# Edits to a minibinder against a DUF3310 domain protein

The target was a DUF3310 domain-containing protein from Pseudomonadales.

Target sequence: MVNHPPHYTGHPSGVECIEVAEHLPFCLGNAFEYLYLRDAKGNPLENIEKAIWYVNRHQETYPDKPALPEEAREALGMIVVHEPHPFGAAMLLIAGPQQCGSYDACMEMLKAEAERLRSGAAPRQAA

Starting binder: MTEKEKEERILELTPEALEAYDAVKQDALDKLSKTSSKKEIKKIYKDAFKKMQAVVTAYAKGVKATHNA

Folding the sequences together gives this model.
Amino acid sequence: MVNHPPHYTGHPSGVECIEVAEHLPFCLGNAFEYLYLRDAKGNPLENIEKAIWYVNRHQETYPDKPALPEEAREALGMIVVHEPHPFGAAMLLIAGPQQCGSYDACMEMLKAEAERLRSGAAPRQAA
Amino acid sequence: MTEKEKEERILELTPEALEAYDAVKQDALDKLSKTSSKKEIKKIYKDAFKKMQAVVTAYAKGVKATHNA
Repeated sequence: MVNHPPHYTGHPSGVECIEVAEHLPFCLGNAFEYLYLRDAKGNPLENIEKAIWYVNRHQETYPDKPALPEEAREALGMIVVHEPHPFGAAMLLIAGPQQCGSYDACMEMLKAEAERLRSGAAPRQAA
Repeated sequence: MTEKEKEERILELTPEALEAYDAVKQDALDKLSKTSSKKEIKKIYKDAFKKMQAVVTAYAKGVKATHNA
């Protein structure tokens, strides 16, 4: 009988984080990873707060980002379909085409989720 | 920020918009459960992604109007 580590079963999409994150500027890639792995390492609230910090840092320093190549866009689509709101939307704003207000919208959604968790609500998981 | 711009931001964040986003996800998951065709799976994800992207784009515009107006 083979035992797998209890905290590493893979994302429901079957798509690895690196398929999207490697195409993002440093801070956005980190933000994406913290959201992707929010339940696999550390605690969800702290991971969400780190993602917010990295999105804000990117916006403050070098807000532009390159468009994802087609394969990475496909990977992003597969990931976000399996993510509960607000995480799918946040990932789309981090990794998708840059729009006016994208980073502010991303951070607002994540801050609201962080407050929900601080109030004792259960973490929202990919399915 | 004008009162109209506030109302537009609120409308773009409405329960109806979030419900539409969730409906796109559930429709995609349902379709995915009924096929093993790689071509169909790719199309299901691509179509869902496009629709979800449209929803978040509208939300981002509403947030920008609040902060930049």

All structures and effects described here were computed, and none was measured by experiment.

## F49Q+M52Q+A60L

On the binder's second helix, F49 lay against target L76, G77 and L92, M52 against V80 and V81, and A60 just reached L93. Modeled together, these edits appeared to impair binding severely. L60 met target L93 and S102, but Q49 kept only G77 and Q52 made glancing contacts. Putting polar amides on a hydrophobic surface was the likely cost, though no edit was isolated.

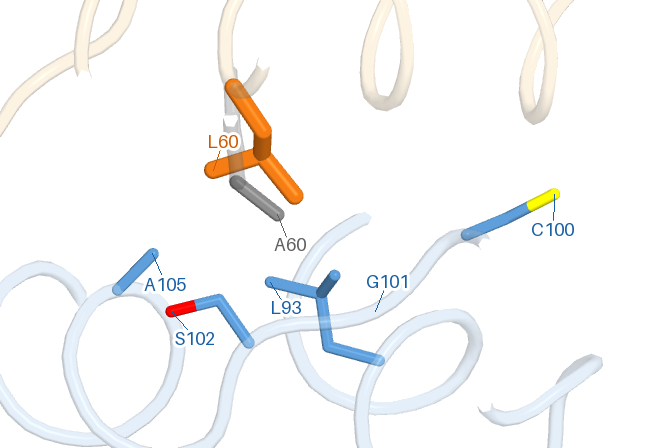
A60L is shown with target L93, S102 and A105, with the old side chain gray, the new one orange and target residues blue. These views use one predicted model apiece and draw its polar contacts as dashes; only those that persist from model to model count as bonds in the text.

## Y21A+Q53N+Y59F

Y21, on the first helix, touched target A89 and hydrogen-bonded to its backbone. Q53 grazed target P97, and Y59 rested on A105 and M109. Predicted binding went up, and this design became the template. A21 made a backbone hydrogen bond to target H85, N53 met P97 and hydrogen-bonded to Q98, and F59 kept the tyrosine's partners. Binder L18 shifted onto target P86 and M109, suggesting that the first helix had reseated, but the credit could not be divided.

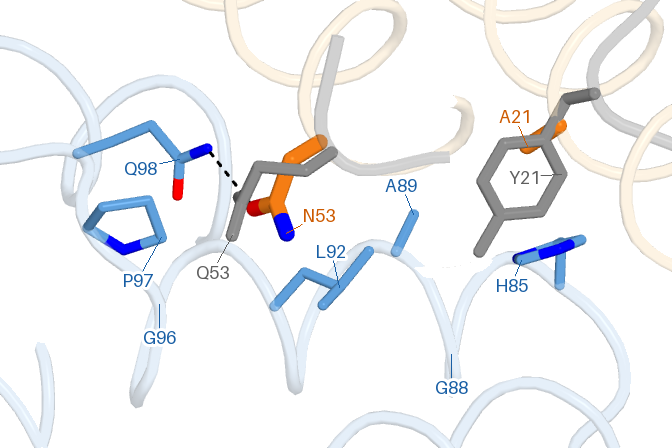
Q53N and Y21A are shown with target H85, A89, P97 and Q98.

## A21F+F49L+N53D

In the template, A21 held target H85, F49 covered R73, L76, G77 and L92, and N53 engaged P97 and Q98. This variant's predicted affinity sank below the template's. F21 moved to target G88 and A89, L49 lost L76, and D53 formed a salt bridge with R73. The new charge pair apparently could not offset the lost packing and hydrogen bonds.

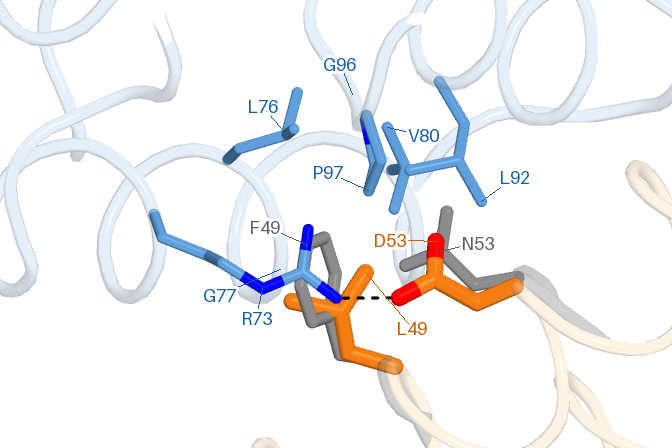
F49L and N53D are shown with target R73, L76, L92 and P97.

## H67K

Near the binder's C terminus, H67 touched and hydrogen-bonded to target D104. Modeling a lysine there appeared to leave binding essentially unaffected, and the template stayed. K67 still touched D104 and formed a salt bridge with target E108, probably trading one polar interaction for another of similar worth.

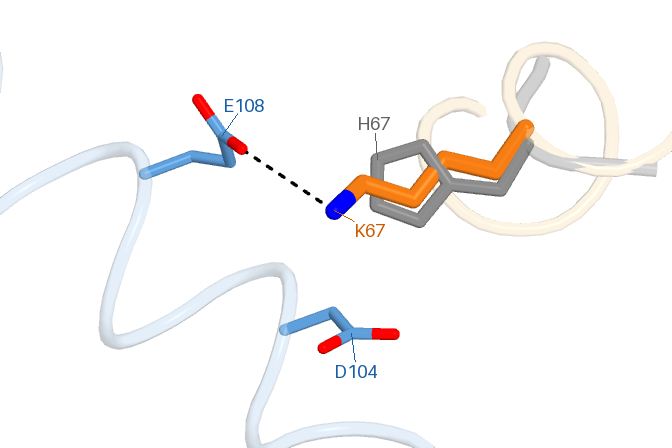
H67K is shown with target D104 and E108.

## Y45W

Y45, on the second helix, lay across target M78, V81 and H82 and hydrogen-bonded to the histidine. With tryptophan, predicted binding fell steeply. W45 touched target G77, M78 and V81 but lost H82 altogether. The bulkier indole presumably could not reproduce the reach and geometry of the tyrosine hydroxyl.

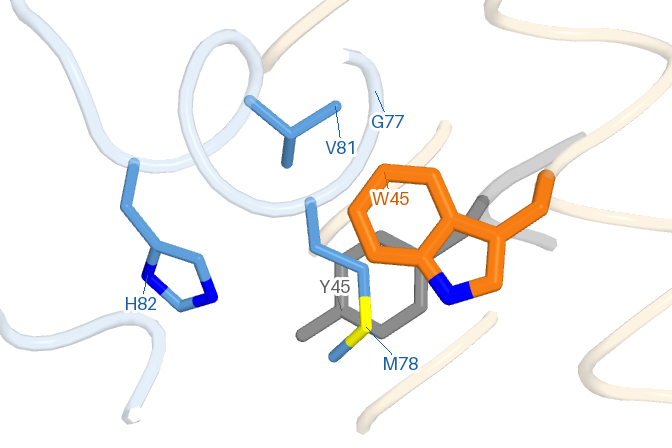
Y45W is shown with target G77, M78, V81 and H82.

## A21S

A21 nestled against target H85, with a backbone hydrogen bond to it. The serine variant's affinity was predicted to fall far below the template's. S21 only brushed H85, binder L18 left target P86 and M109, and binder K25 lost its hydrogen bond to the target's E83 backbone. A hydroxyl is costly to bury without a partner, and this one may have unsettled the first helix.

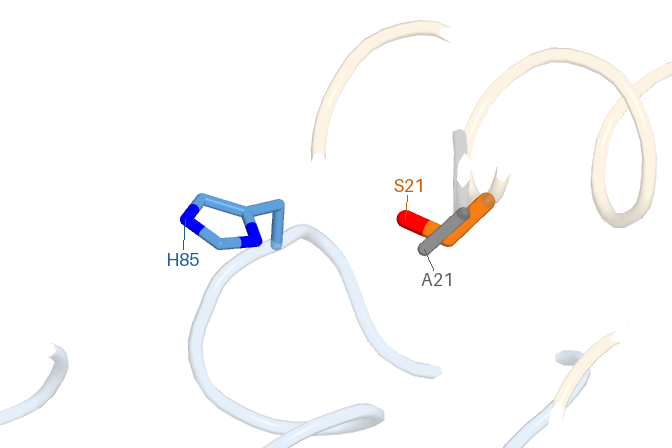
A21S is shown with target H85.

## A21V+N53D+F59M

The template used A21 at target H85, N53 at P97 and Q98, and F59 at A105 and M109. In the model, these edits appeared to impair binding greatly. V21 had no lasting target contact, and D53 kept P97 but lost the Q98 hydrogen bond. M59 retained both partners, so the contacts pointed toward the other edits without proving either responsible.

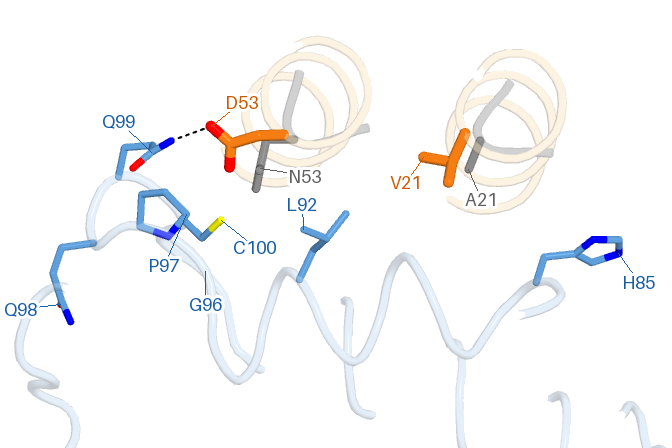
N53D and A21V are shown with target H85, P97 and Q98.

## A17G+F59D+K64Y

A17 grazed target M109, F59 sat on A105 and M109, and K64 had no persistent partner. Predicted binding dropped sharply, and the binder could not be placed reliably on the target. Glycine tends to destabilize helices and aspartate suits a hydrophobic patch poorly, but both explanations remained conjecture.

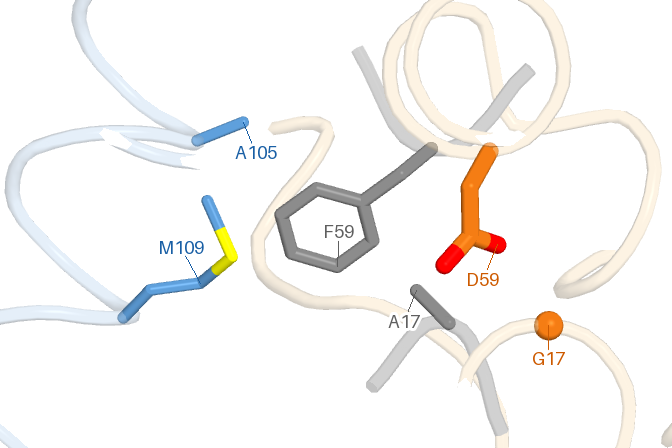
F59D and A17G are shown with target A105 and M109.

## A21W+K42R+N53L

A21 contacted target H85, K42 formed a salt bridge with E74, and N53 engaged P97 and Q98. This variant's predicted affinity stayed about level with the template's, so it was not carried forward.

W21 spread over target V80, P84, H85, G88, A89 and L92 and hydrogen-bonded to the E83 backbone. R42 paired with target E70 and E74, while L53 met L92, P97 and C100. Position 21 could therefore house a large ring, but the gains were perhaps canceled as binder L18 left target P86 and M109 and the Q98 bond from position 53 disappeared.

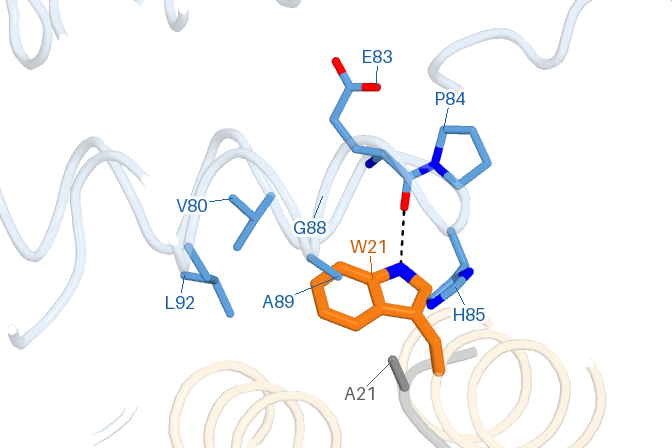
A21W is shown with target V80, E83, H85, A89 and L92.

## D22E+L32M+A60E

These positions touched the target only lightly: D22 at H85, L32 at V81 and H82, and A60 around L93 and A105. Modeled together, the edits appeared to impair binding. E22 and M32 remained marginal, E60 reached target C100, and binder V63 lost target D104. A carboxylate may have been unwelcome in that largely uncharged spot, though the contacts gave no clear explanation.

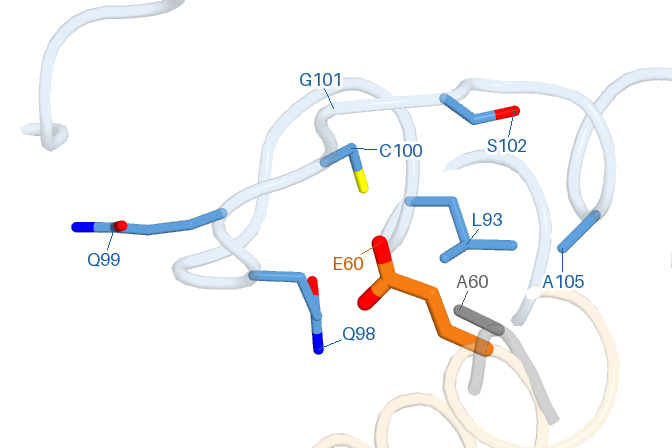
A60E is shown with target L93, C100 and A105.

## K25I+F49D+N53Y

K25 hydrogen-bonded to the target's E83 backbone, F49 covered the patch around L76 and L92, and N53 bonded to Q98. Computed binding went far down, and no dependable binding arrangement emerged. Aspartate on the hydrophobic patch was a plausible cause, but the isoleucine and tyrosine also removed amine and amide groups suited to hydrogen bonding.

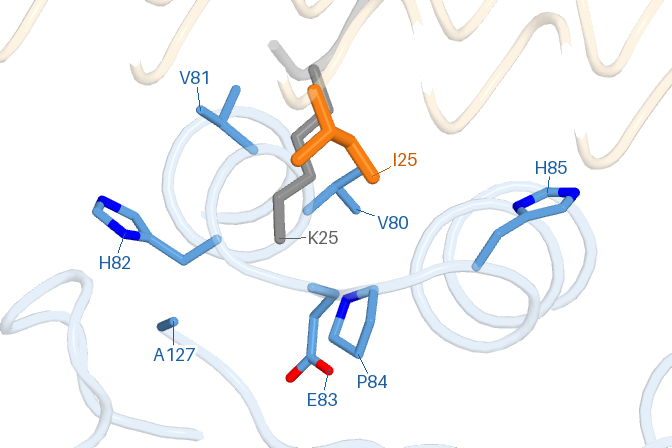
K25I is shown with target V81, E83 and H85.

## T14I

T14, on the first helix, only just reached target M109. The isoleucine variant's predicted affinity rose above the template's, making it the new template. I14 settled against M109, and binder H67 switched its hydrogen bond from target D104 to E108. Replacing a hydroxyl with a longer hydrocarbon branch probably gave the methionine a better nonpolar partner.

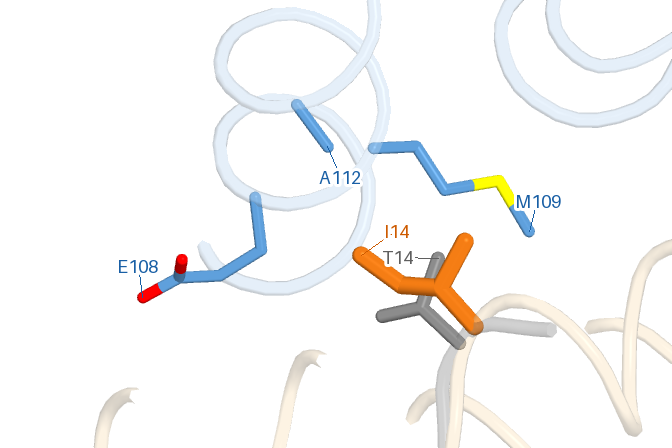
T14I is shown with target E108, M109 and A112.

## K25E+F49Y+A60T

K25 still bonded to the target's E83 backbone, F49 covered R73, L76, G77 and L92, and A60 skimmed G101 and A105. Modeling these edits appeared to leave binding about unchanged, and the template was kept. Y49 preserved the phenylalanine's contacts, suggesting that the ring was what mattered. E25 touched target V81 and hydrogen-bonded to H85, while binder A21 lost its own H85 bond. T60 pressed closer to target G101 and A105.

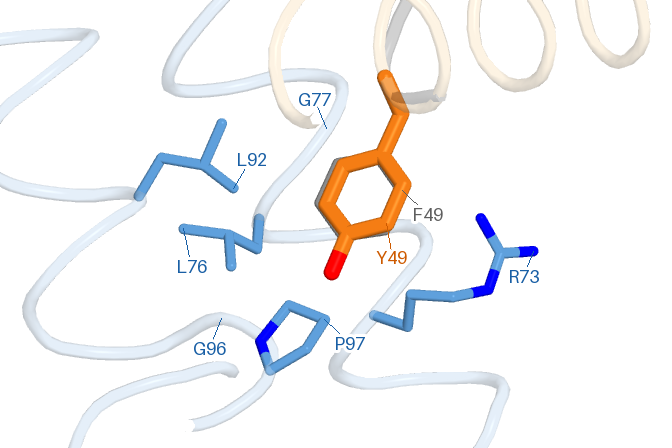
F49Y is shown with target R73, L76, G77 and L92.

## A21T+Y45Q+F49L

A21 held target H85, Y45 spanned M78, V81 and H82, and F49 lay between R73 and L92. Predicted binding went down. T21 made no stable contact, Q45 touched only target E74 and M78, and L49 kept just G77. Removing both rings probably left the target helix poorly covered, although T21 could also have contributed.

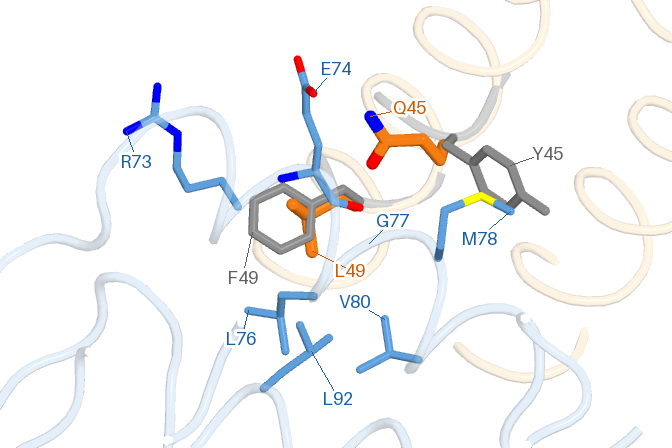
F49L and Y45Q are shown with target E74, L76, G77, M78 and L92.

## F59I

F59 bridged target A105 and M109. The isoleucine variant's predicted affinity slipped below the template's. I59 kept M109 but lost A105, and binder N53 came off target P97. Hydrophobicity alone seemed insufficient: the short, branched side chain apparently lacked the reach of phenylalanine, tyrosine or methionine.

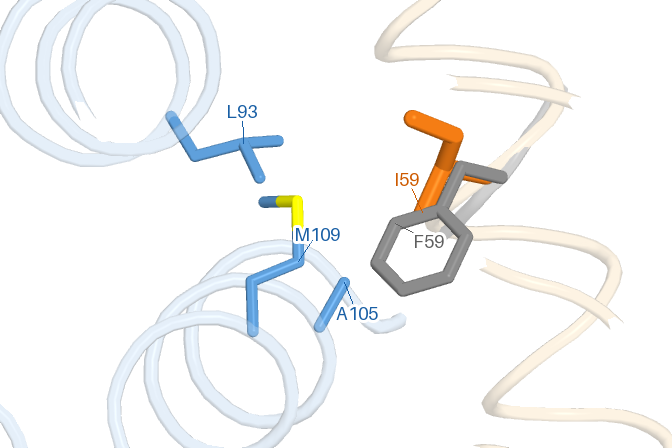
F59I is shown with target L93, A105 and M109.

## K25N+A48I+H67N

K25 bonded to the target's E83 backbone, A48 grazed V81, and H67 touched D104 and E108, hydrogen-bonding to the latter. In the model, these edits appeared to impair binding. N25 hydrogen-bonded to target H85 and the backbone of V80, V81 and E83, and I48 met V81. However, N67 lost E108, binder Y45 packed less closely with target H82, and binder F49 left G77. Those losses may have outweighed the added bonds.

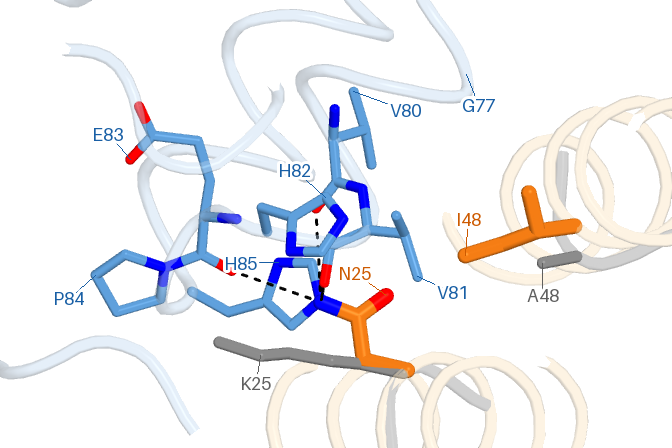
K25N and A48I are shown with target V80, V81, E83 and H85.

## What the target wants from a binder

The best design carried T14I+Y21A+Q53N+Y59F. It was predicted to bind far better than the starting binder, with a confidently modeled interface.

Final binder: MTEKEKEERILELIPEALEAADAVKQDALDKLSKTSSKKEIKKIYKDAFKKMNAVVTAFAKGVKATHNA

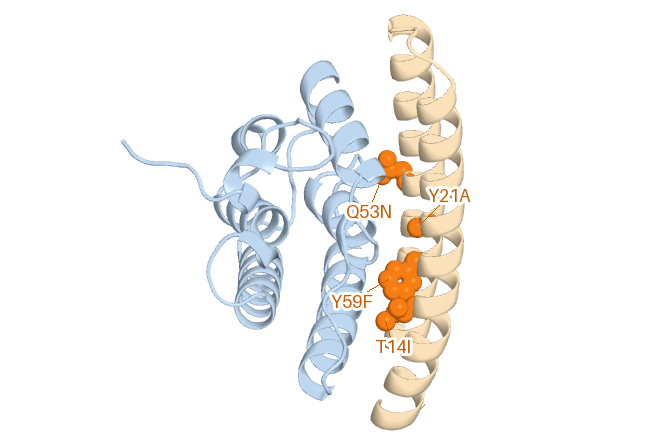
The final complex is shown with the target pale blue, the binder pale orange and the changed side chains as orange spheres.

The predictions favored a hydrophobic core on the binder's second helix: tyrosine at 45 for target M78, V81 and H82, phenylalanine or tyrosine at 49 for L76, G77 and L92, and phenylalanine at 59 for A105 and M109. Binder M52 and V56 filled in around target V81, A89 and L92. On the first helix, they favored isoleucine at 14 against target M109 and alanine at 21 against H85, although tryptophan was tolerated there alongside other edits.

Polar contacts ringed this core, from binder K25 to the target's E83 backbone, K42 to E74, T57 to Q98 and H67 to E108, with N53 resting on P97. Extra salt bridges or hydrogen bonds did not by themselves signal a predicted gain.

The clearest edits to avoid were Y45W, A21S and F59I, each unfavorable alone in the models. More tentatively, since they came with other edits, the predictions disfavored non-aromatic residues at 49, valine or threonine at 21, and aspartate at 53 or 59.